Editing a minibinder against a response regulator receiver protein

The target, a response regulator receiver protein: MTAERTVLLVEDNDDLASLYRRYLDGEYRVRSARTGREAIRKATPAVDLVVLDHKLPDMLGTDIHDQFRTSGLTTPVVMVSGTDPELLPDSDGIAAWLIKPFYKEELQETVQAVLTAAEPER

The starting binder, 66 residues long: SREDMEDLYIQYFALLAEHPDPEVAVSLFIRQIERILKEQPLSPELRRSYEEVLRRFREIKARLQQ

The predicted pose of the binder on its target:
Amino acid sequence: MTAERTVLLVEDNDDLASLYRRYLDGEYRVRSARTGREAIRKATPAVDLVVLDHKLPDMLGTDIHDQFRTSGLTTPVVMVSGTDPELLPDSDGIAAWLIKPFYKEELQETVQAVLTAAEPER
Amino acid sequence: SREDMEDLYIQYFALLAEHPDPEVAVSLFIRQIERILKEQPLSPELRRSYEEVLRRFREIKARLQQ
Repeated sequence: MTAERTVLLVEDNDDLASLYRRYLDGEYRVRSARTGREAIRKATPAVDLVVLDHKLPDMLGTDIHDQFRTSGLTTPVVMVSGTDPELLPDSDGIAAWLIKPFYKEELQETVQAVLTAAEPER
Repeated sequence: SREDMEDLYIQYFALLAEHPDPEVAVSLFIRQIERILKEQPLSPELRRSYEEVLRRFREIKARLQQ
């Protein structure tokens, strides 16, 4: 139907990364990063969406998002957080937040909706 | 199913790593499971799995508060 979309999954916890990859496999090409620095290196224009854990060993997810925008990248970001929803930072430009735990279809539907909204011609 | 419950446990342990105080981690996990059960159209099997995990974690929370 459409060209396969590429999702960059940024998560340092191996079991959680495997879980998210399993939820996304079959619909998307998934690339992985375990740190903010690795994510910045891998966030090429070929990546259609970033699923980004807010808390990484080297950086906060919101700092990584800010760095993407400063670099001229407009790739949509879905931020994943384990924080209290009432304590989420004001982060203009984050396409969506997912609060841990979430179920399989919640991730799939959020990614699909964000990708659909990012399409320039539909 | 047991796989659905195990997926939730993986997410709990990731949450505990983020919030090492078990009372905080358990409370946040419970709140999120409650919101999912209230707001999302889960299949009956998945709903039963979430309800069982919720029951177990409410018991854990009660023990942590003793």

The site combines a helical face of the target, carrying D15, L16, L19, R22 and Y23, with loops around G82 and from K100 to Y103. The binder's first helix spans the helical face and reaches the loops, while its second helix lies against target D84 and I99 to P101.

All structures and outcomes here are computed rather than measured, so real binding may differ. Each trial edits the template, meaning the best binder so far.

1. Do R to E at position 2 and F to H at position 29 affect binding? Result: They seem to, with predicted binding far weaker. Binder R2 has no steady target contact, while F29, in the second helix, rests against target P101. A more polar ring may suit that proline less well, but the variant cannot be placed reliably and neither edit is isolated.

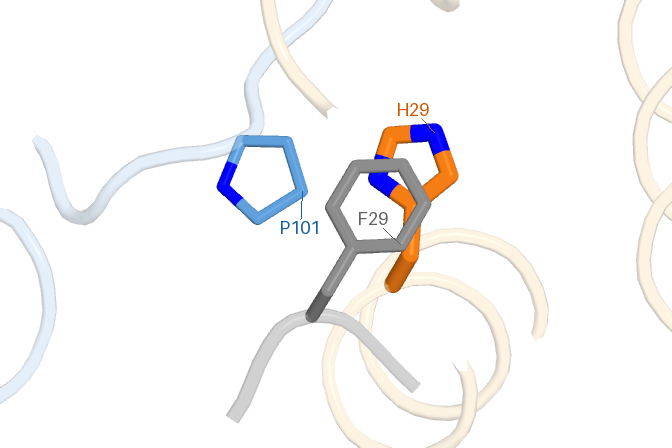
F to H at position 29 beside target P101, with the old side chain gray, the new one orange and target residues blue. In every panel, a dashed line is a polar contact in that particular model; the text counts only contacts that most of the models share.

2. Do D to R at position 7 and H to Y at position 19 hurt binding? Result: Yes, modelled binding suffers badly. Binder D7 forms a salt bridge with target R22 and a hydrogen bond with target Y23, while binder H19 bonds to the backbone of target G82. No dependable arrangement emerges afterwards, possibly because two arginines would repel.

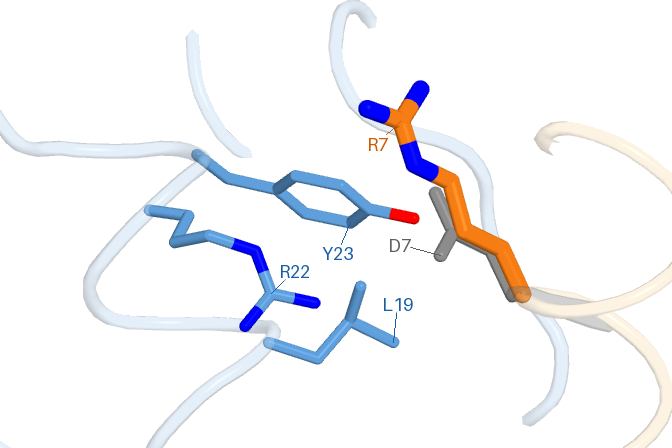
D to R at position 7, with target L19, R22 and Y23.

3. What consequence does L to N at position 28 have? Result: Predicted binding becomes weaker. The second-helix leucine leans on target D84, whereas asparagine finds no steady partner. Hydrogen bonds from elsewhere in the binder to the backbones of target G82 and P101 also disappear, suggesting that leucine helps seat this region.

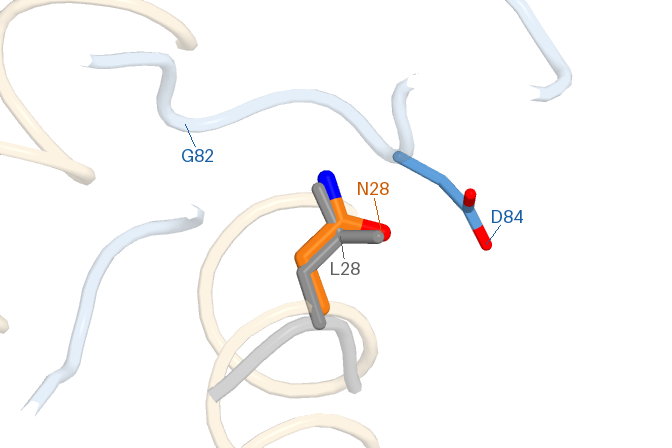
L to N at position 28, with target G82 and D84.

4. How does A to F at position 14, with E to L at position 18, rank? Result: Far below the template in predicted binding. In the first helix, A14 touches target L16 and E18 pairs with target K100. Phenylalanine may be too bulky, and leucine cannot form that salt bridge, but without a trustworthy complex the cause stays open.

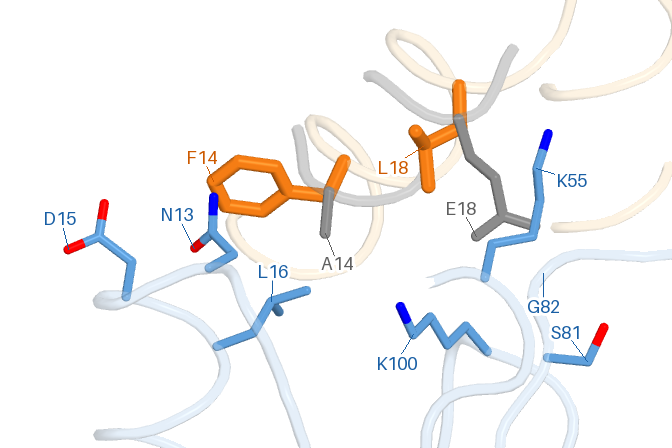
A to F at position 14 and E to L at position 18, near target L16, K55 and K100.

5. Do F to Q at position 29 and I to V at position 36 affect binding? Result: Apparently so, as computed binding drops sharply. Binder F29 covers target P101, and binder I36 grazes the same loop. Both edits remove nonpolar surface from the second helix, which may be why the variant finds no convincing fit.

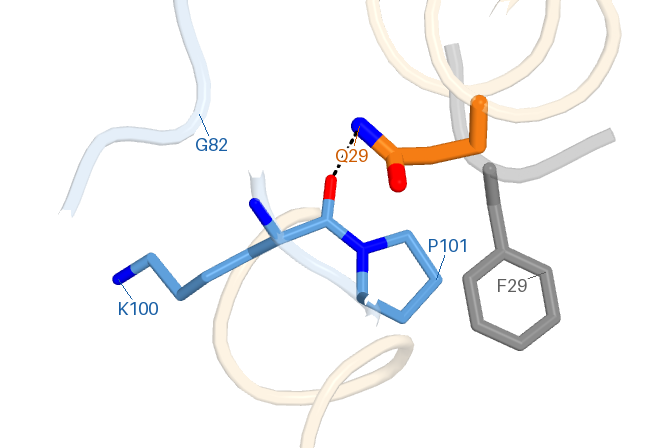
F to Q at position 29, with target G82, K100 and P101.

6. Do A to L at position 14 and R to K at position 31 hurt binding? Result: Yes, it is predicted to suffer greatly. The variant's placement is unresolved. Lysine keeps the charge that binder R31 offers target D84, so crowding by the new leucine near target L16 seems the likelier, though unproven, cause.

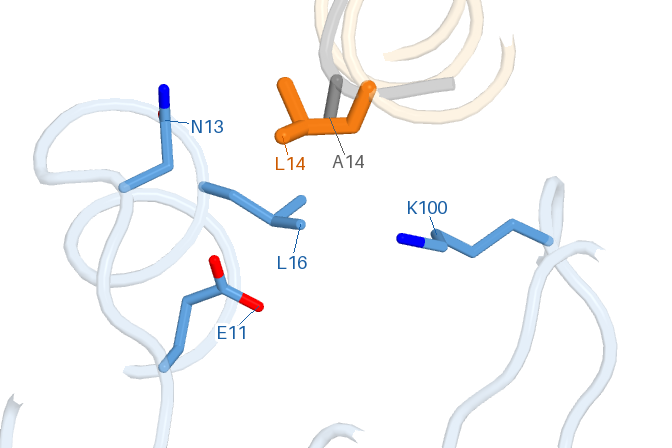
A to L at position 14, near target N13, L16 and K100.

7. What does D to R at position 7 do alone? Result: Expected binding becomes much weaker, so this edit is damaging even without its partner from trial 2. No reliable complex forms. The likely reason is that a first-helix acid matched to target R22 and Y23 gives way to a repelling positive charge.

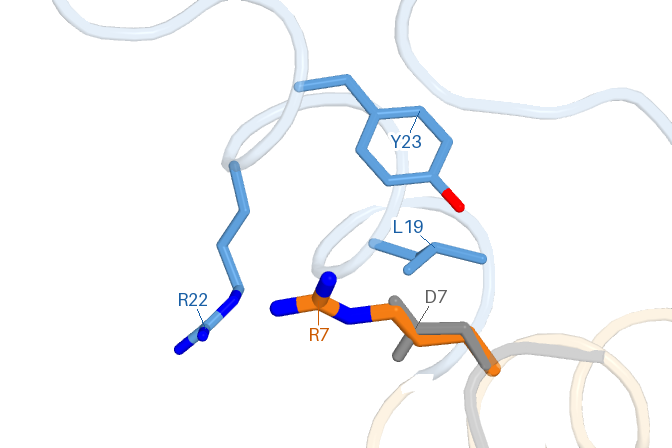
D to R at position 7, beside target L19, R22 and Y23.

8. Where does R to M at position 35, with Q to E at position 40, rank? Result: Far below the template in modelled binding. Binder R35 has no lasting contact, while the loop residue Q40 touches and hydrogen-bonds to target Y103. Glutamate loses glutamine's hydrogen-bond donor, which might matter, but the new arrangement is too uncertain to tell.

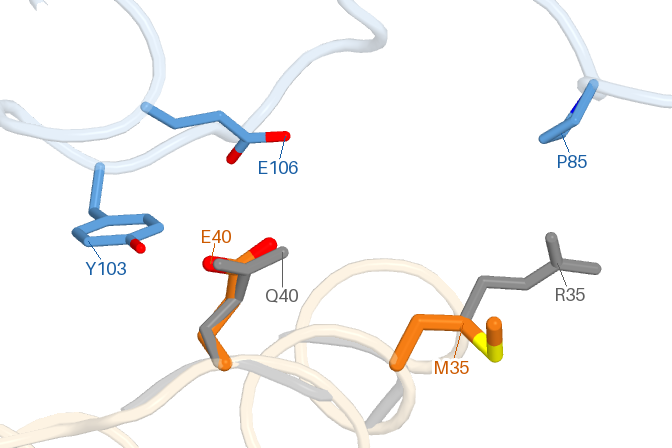
R to M at position 35 and Q to E at position 40, overlaid on the template's pose near target P85, Y103 and E106.

9. Do E to Y at position 18 and F to V at position 29 change binding? Result: They seem to, with a large predicted loss. Tyrosine cannot replace the salt bridge to target K100, and valine offers target P101 less surface. Either could explain why the binder no longer docks convincingly.

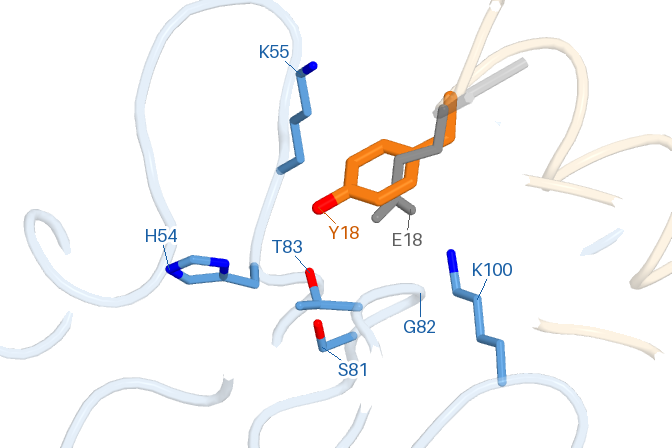
E to Y at position 18, near target K55, G82 and K100.

10. Does F to R at position 13 hurt binding? Result: No, it is predicted to help, and the edit joins the template. Neither side chain at this first-helix position holds a steady target contact, so contacts do not explain the gain. A positive charge may simply suit the neighborhood of target D15.

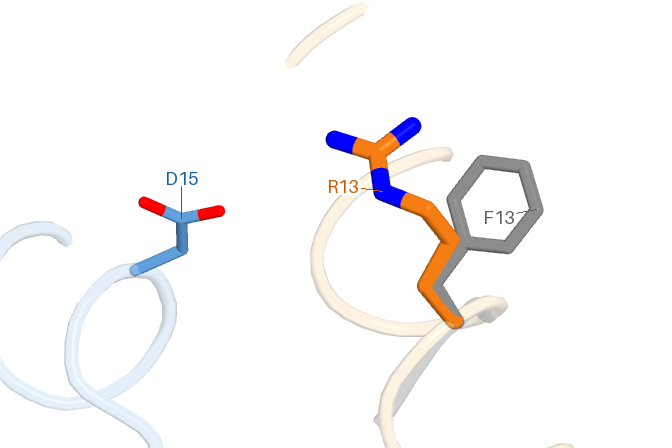
F to R at position 13, with target D15.

11. What follows from P to N at position 22 and E to A at position 59? Result: Computed binding becomes far weaker. These positions, in a loop and the third helix, lack steady target contacts before and after. The effect looks indirect: binder L15 and H19 lose target G82, while binder Y12 gains target P101.

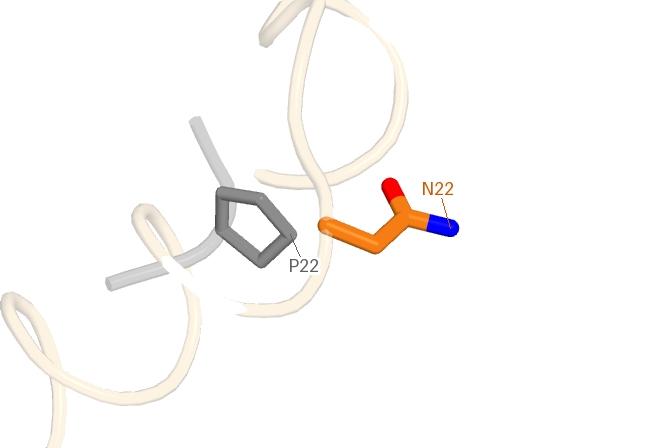
P to N at position 22, with no target residue close enough to draw.

12. How does A to G at position 14, with L to R at position 28, rank? Result: Below the template in predicted binding. Arginine keeps leucine's contact with target D84 and adds T83, but binder I36 loses target F102. Glycine only brushes target L16 and may loosen the first helix. Either edit could be responsible.

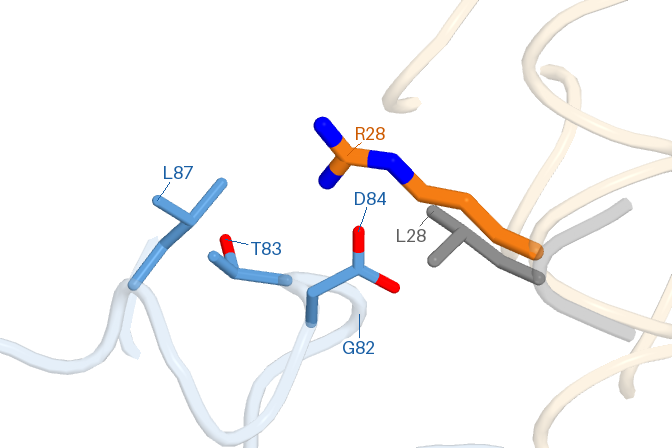
L to R at position 28, near target T83 and D84.

13. Do D to I at position 7 and Q to W at position 11 affect binding? Result: It appears so, as modelled binding weakens. Isoleucine retains target L19 but gives up the bonds to R22 and Y23. Tryptophan spreads onto target L16, Y20 and K100, yet loses glutamine's hydrogen bond to the backbone of target F102. Extra packing apparently fails to repay these polar losses.

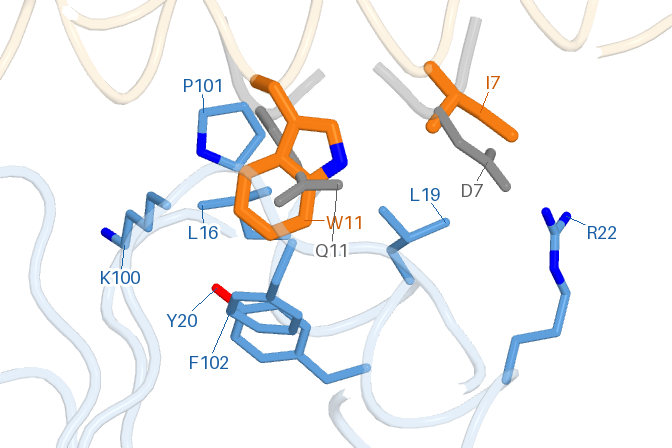
D to I at position 7 and Q to W at position 11, near target L19, R22 and F102.

14. Does L to I at position 28 hurt binding? Result: No, the prediction is essentially neutral, and the template keeps leucine. Isoleucine only skims target D84 and its surroundings, and binder Q32 loses a hydrogen bond to target P101. Similar size and hydrophobicity may make the swap tolerable.

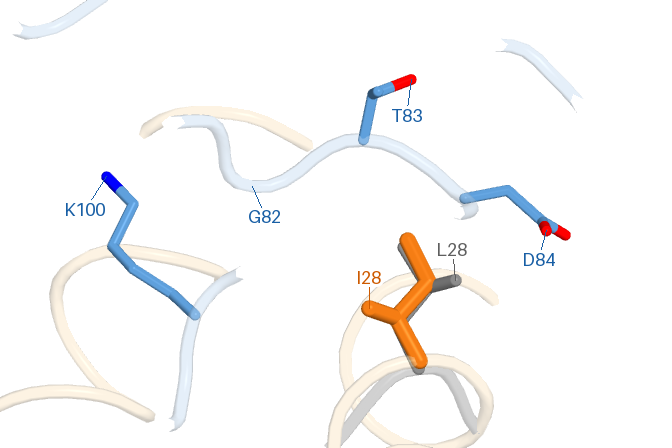
L to I at position 28, with target G82, T83, D84 and K100.

15. What consequence does P to N at position 22 have by itself? Result: Predicted binding becomes weaker. Neither residue engages the target steadily, yet binder L15 and H19 again let go of target G82. Proline's rigidity may help hold this end of the first helix in place.

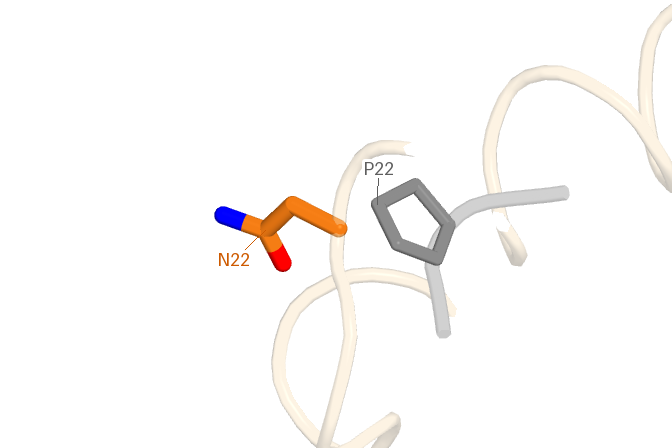
P to N at position 22, with no target residue in drawing range.

16. Where does L to R at position 28 rank alone? Result: Far below the template in expected binding. Where leucine rests on target D84, arginine merely grazes the loop, forming no salt bridge. Binder H19 loses its bond to target G82 and binder I36 leaves target F102, suggesting that arginine fits this pose poorly.

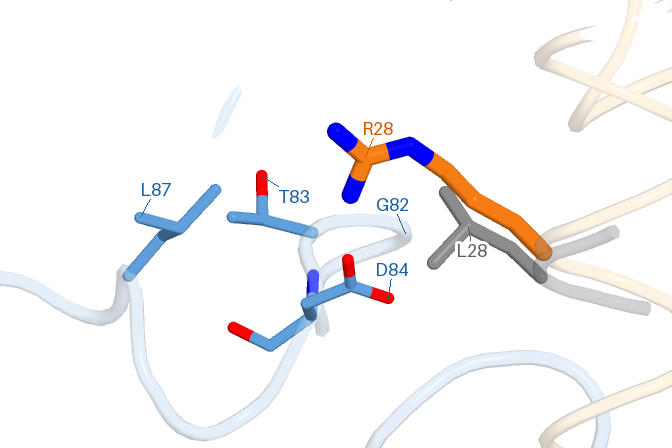
L to R at position 28, with target G82, T83, D84 and L87.

17. Do P to N at position 22 and V to A at position 24 affect binding? Result: They seem to: predicted binding improves, and both enter the template. Neither old residue has a steady contact; asparagine now brushes target D84 and L87, while alanine still has none. The whole binder shifts, bringing its D4 and L8 against target Y103 and giving up hydrogen bonds to target G82 and I99. Since asparagine alone is unfavorable, the smaller second-helix residue at 24 probably enables the gain.

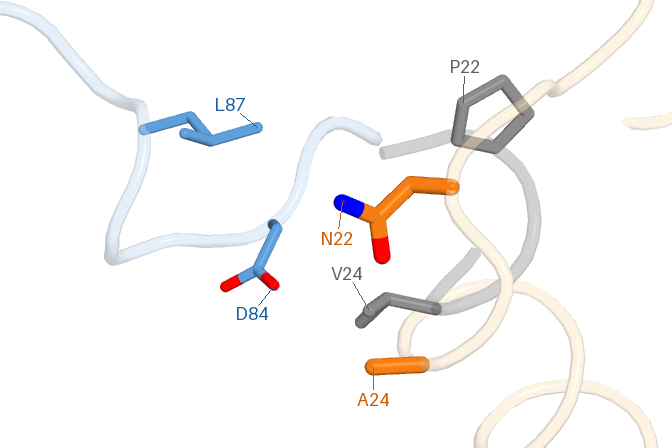
P to N at position 22 and V to A at position 24, near target D84 and L87, with the old binder overlaid on the new pose.

18. Do Y to F at position 12 and V to A at position 53 hurt binding? Result: No, computed binding is about the same, and neither is kept. Both rings at position 12 lie against target P101, so the hydroxyl looks dispensable. Position 53, in the third helix, has no steady contact either way.

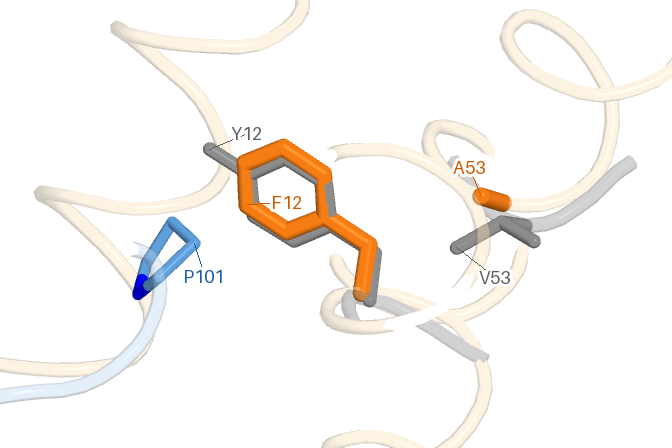
Y to F at position 12 and V to A at position 53, with target P101.

19. What follows from L to R at position 28 and S to N at position 49? Result: Predicted binding becomes stronger, and both are kept. In the shifted template, L28 has no steady partner, whereas arginine hydrogen-bonds to the backbones of target G82 and K100. Binder F29 also gains target G82. Position 49 makes no lasting contact, so arginine is the likelier contributor, though not isolated. The new pose may explain the contrast with trials 12 and 16.

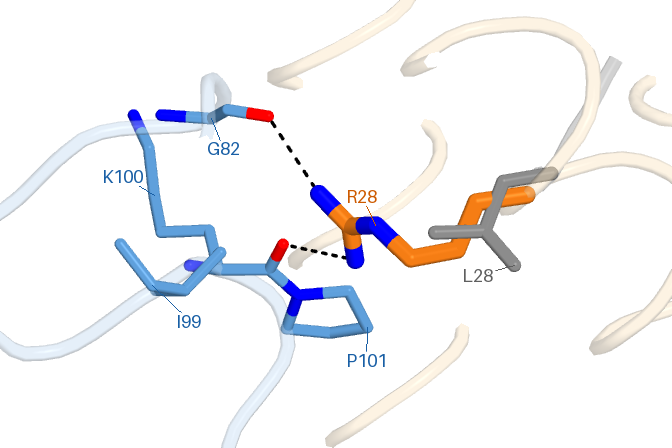
L to R at position 28, with target G82, I99, K100 and P101.

The best design comes from trial 19 and carries R13, N22, A24, R28 and N49. It is predicted to bind far better than the start, with a confidently modelled interface.

Its sequence: SREDMEDLYIQYRALLAEHPDNEAAVSRFIRQIERILKEQPLSPELRRNYEEVLRRFREIKARLQQ

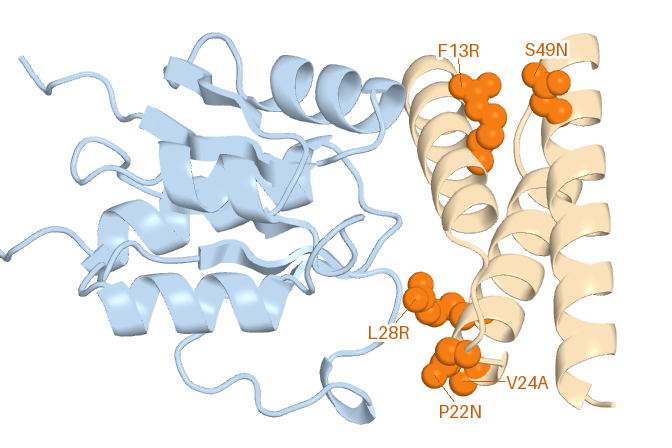
The final complex, with the target pale blue, the binder pale orange and side chains that differ from the start as orange spheres.

The predictions favor a first helix that matches this target's charges. Binder E3 and D7 pair with target R22, binder E18 with target K100, and, in the final complex, binder R13 with target D15. Glutamine at position 11 supplies a hydrogen bond to the backbone of target F102. Nonpolar surface belongs around target P101, provided by binder L8 and aromatic rings at 12 and 29, while alanine at 14 fits against target L16.

The clearest thing to avoid is a positive charge at binder position 7. Bulk at 11 or 14, loss of the acid at 18 and replacement of phenylalanine at 29 also look unfavorable, though each appears only alongside another edit. Positions 22 and 28 depend on context: the predictions favor asparagine at 22 together with alanine at 24, and arginine at 28 in the shifted pose, where it can reach the target's backbone.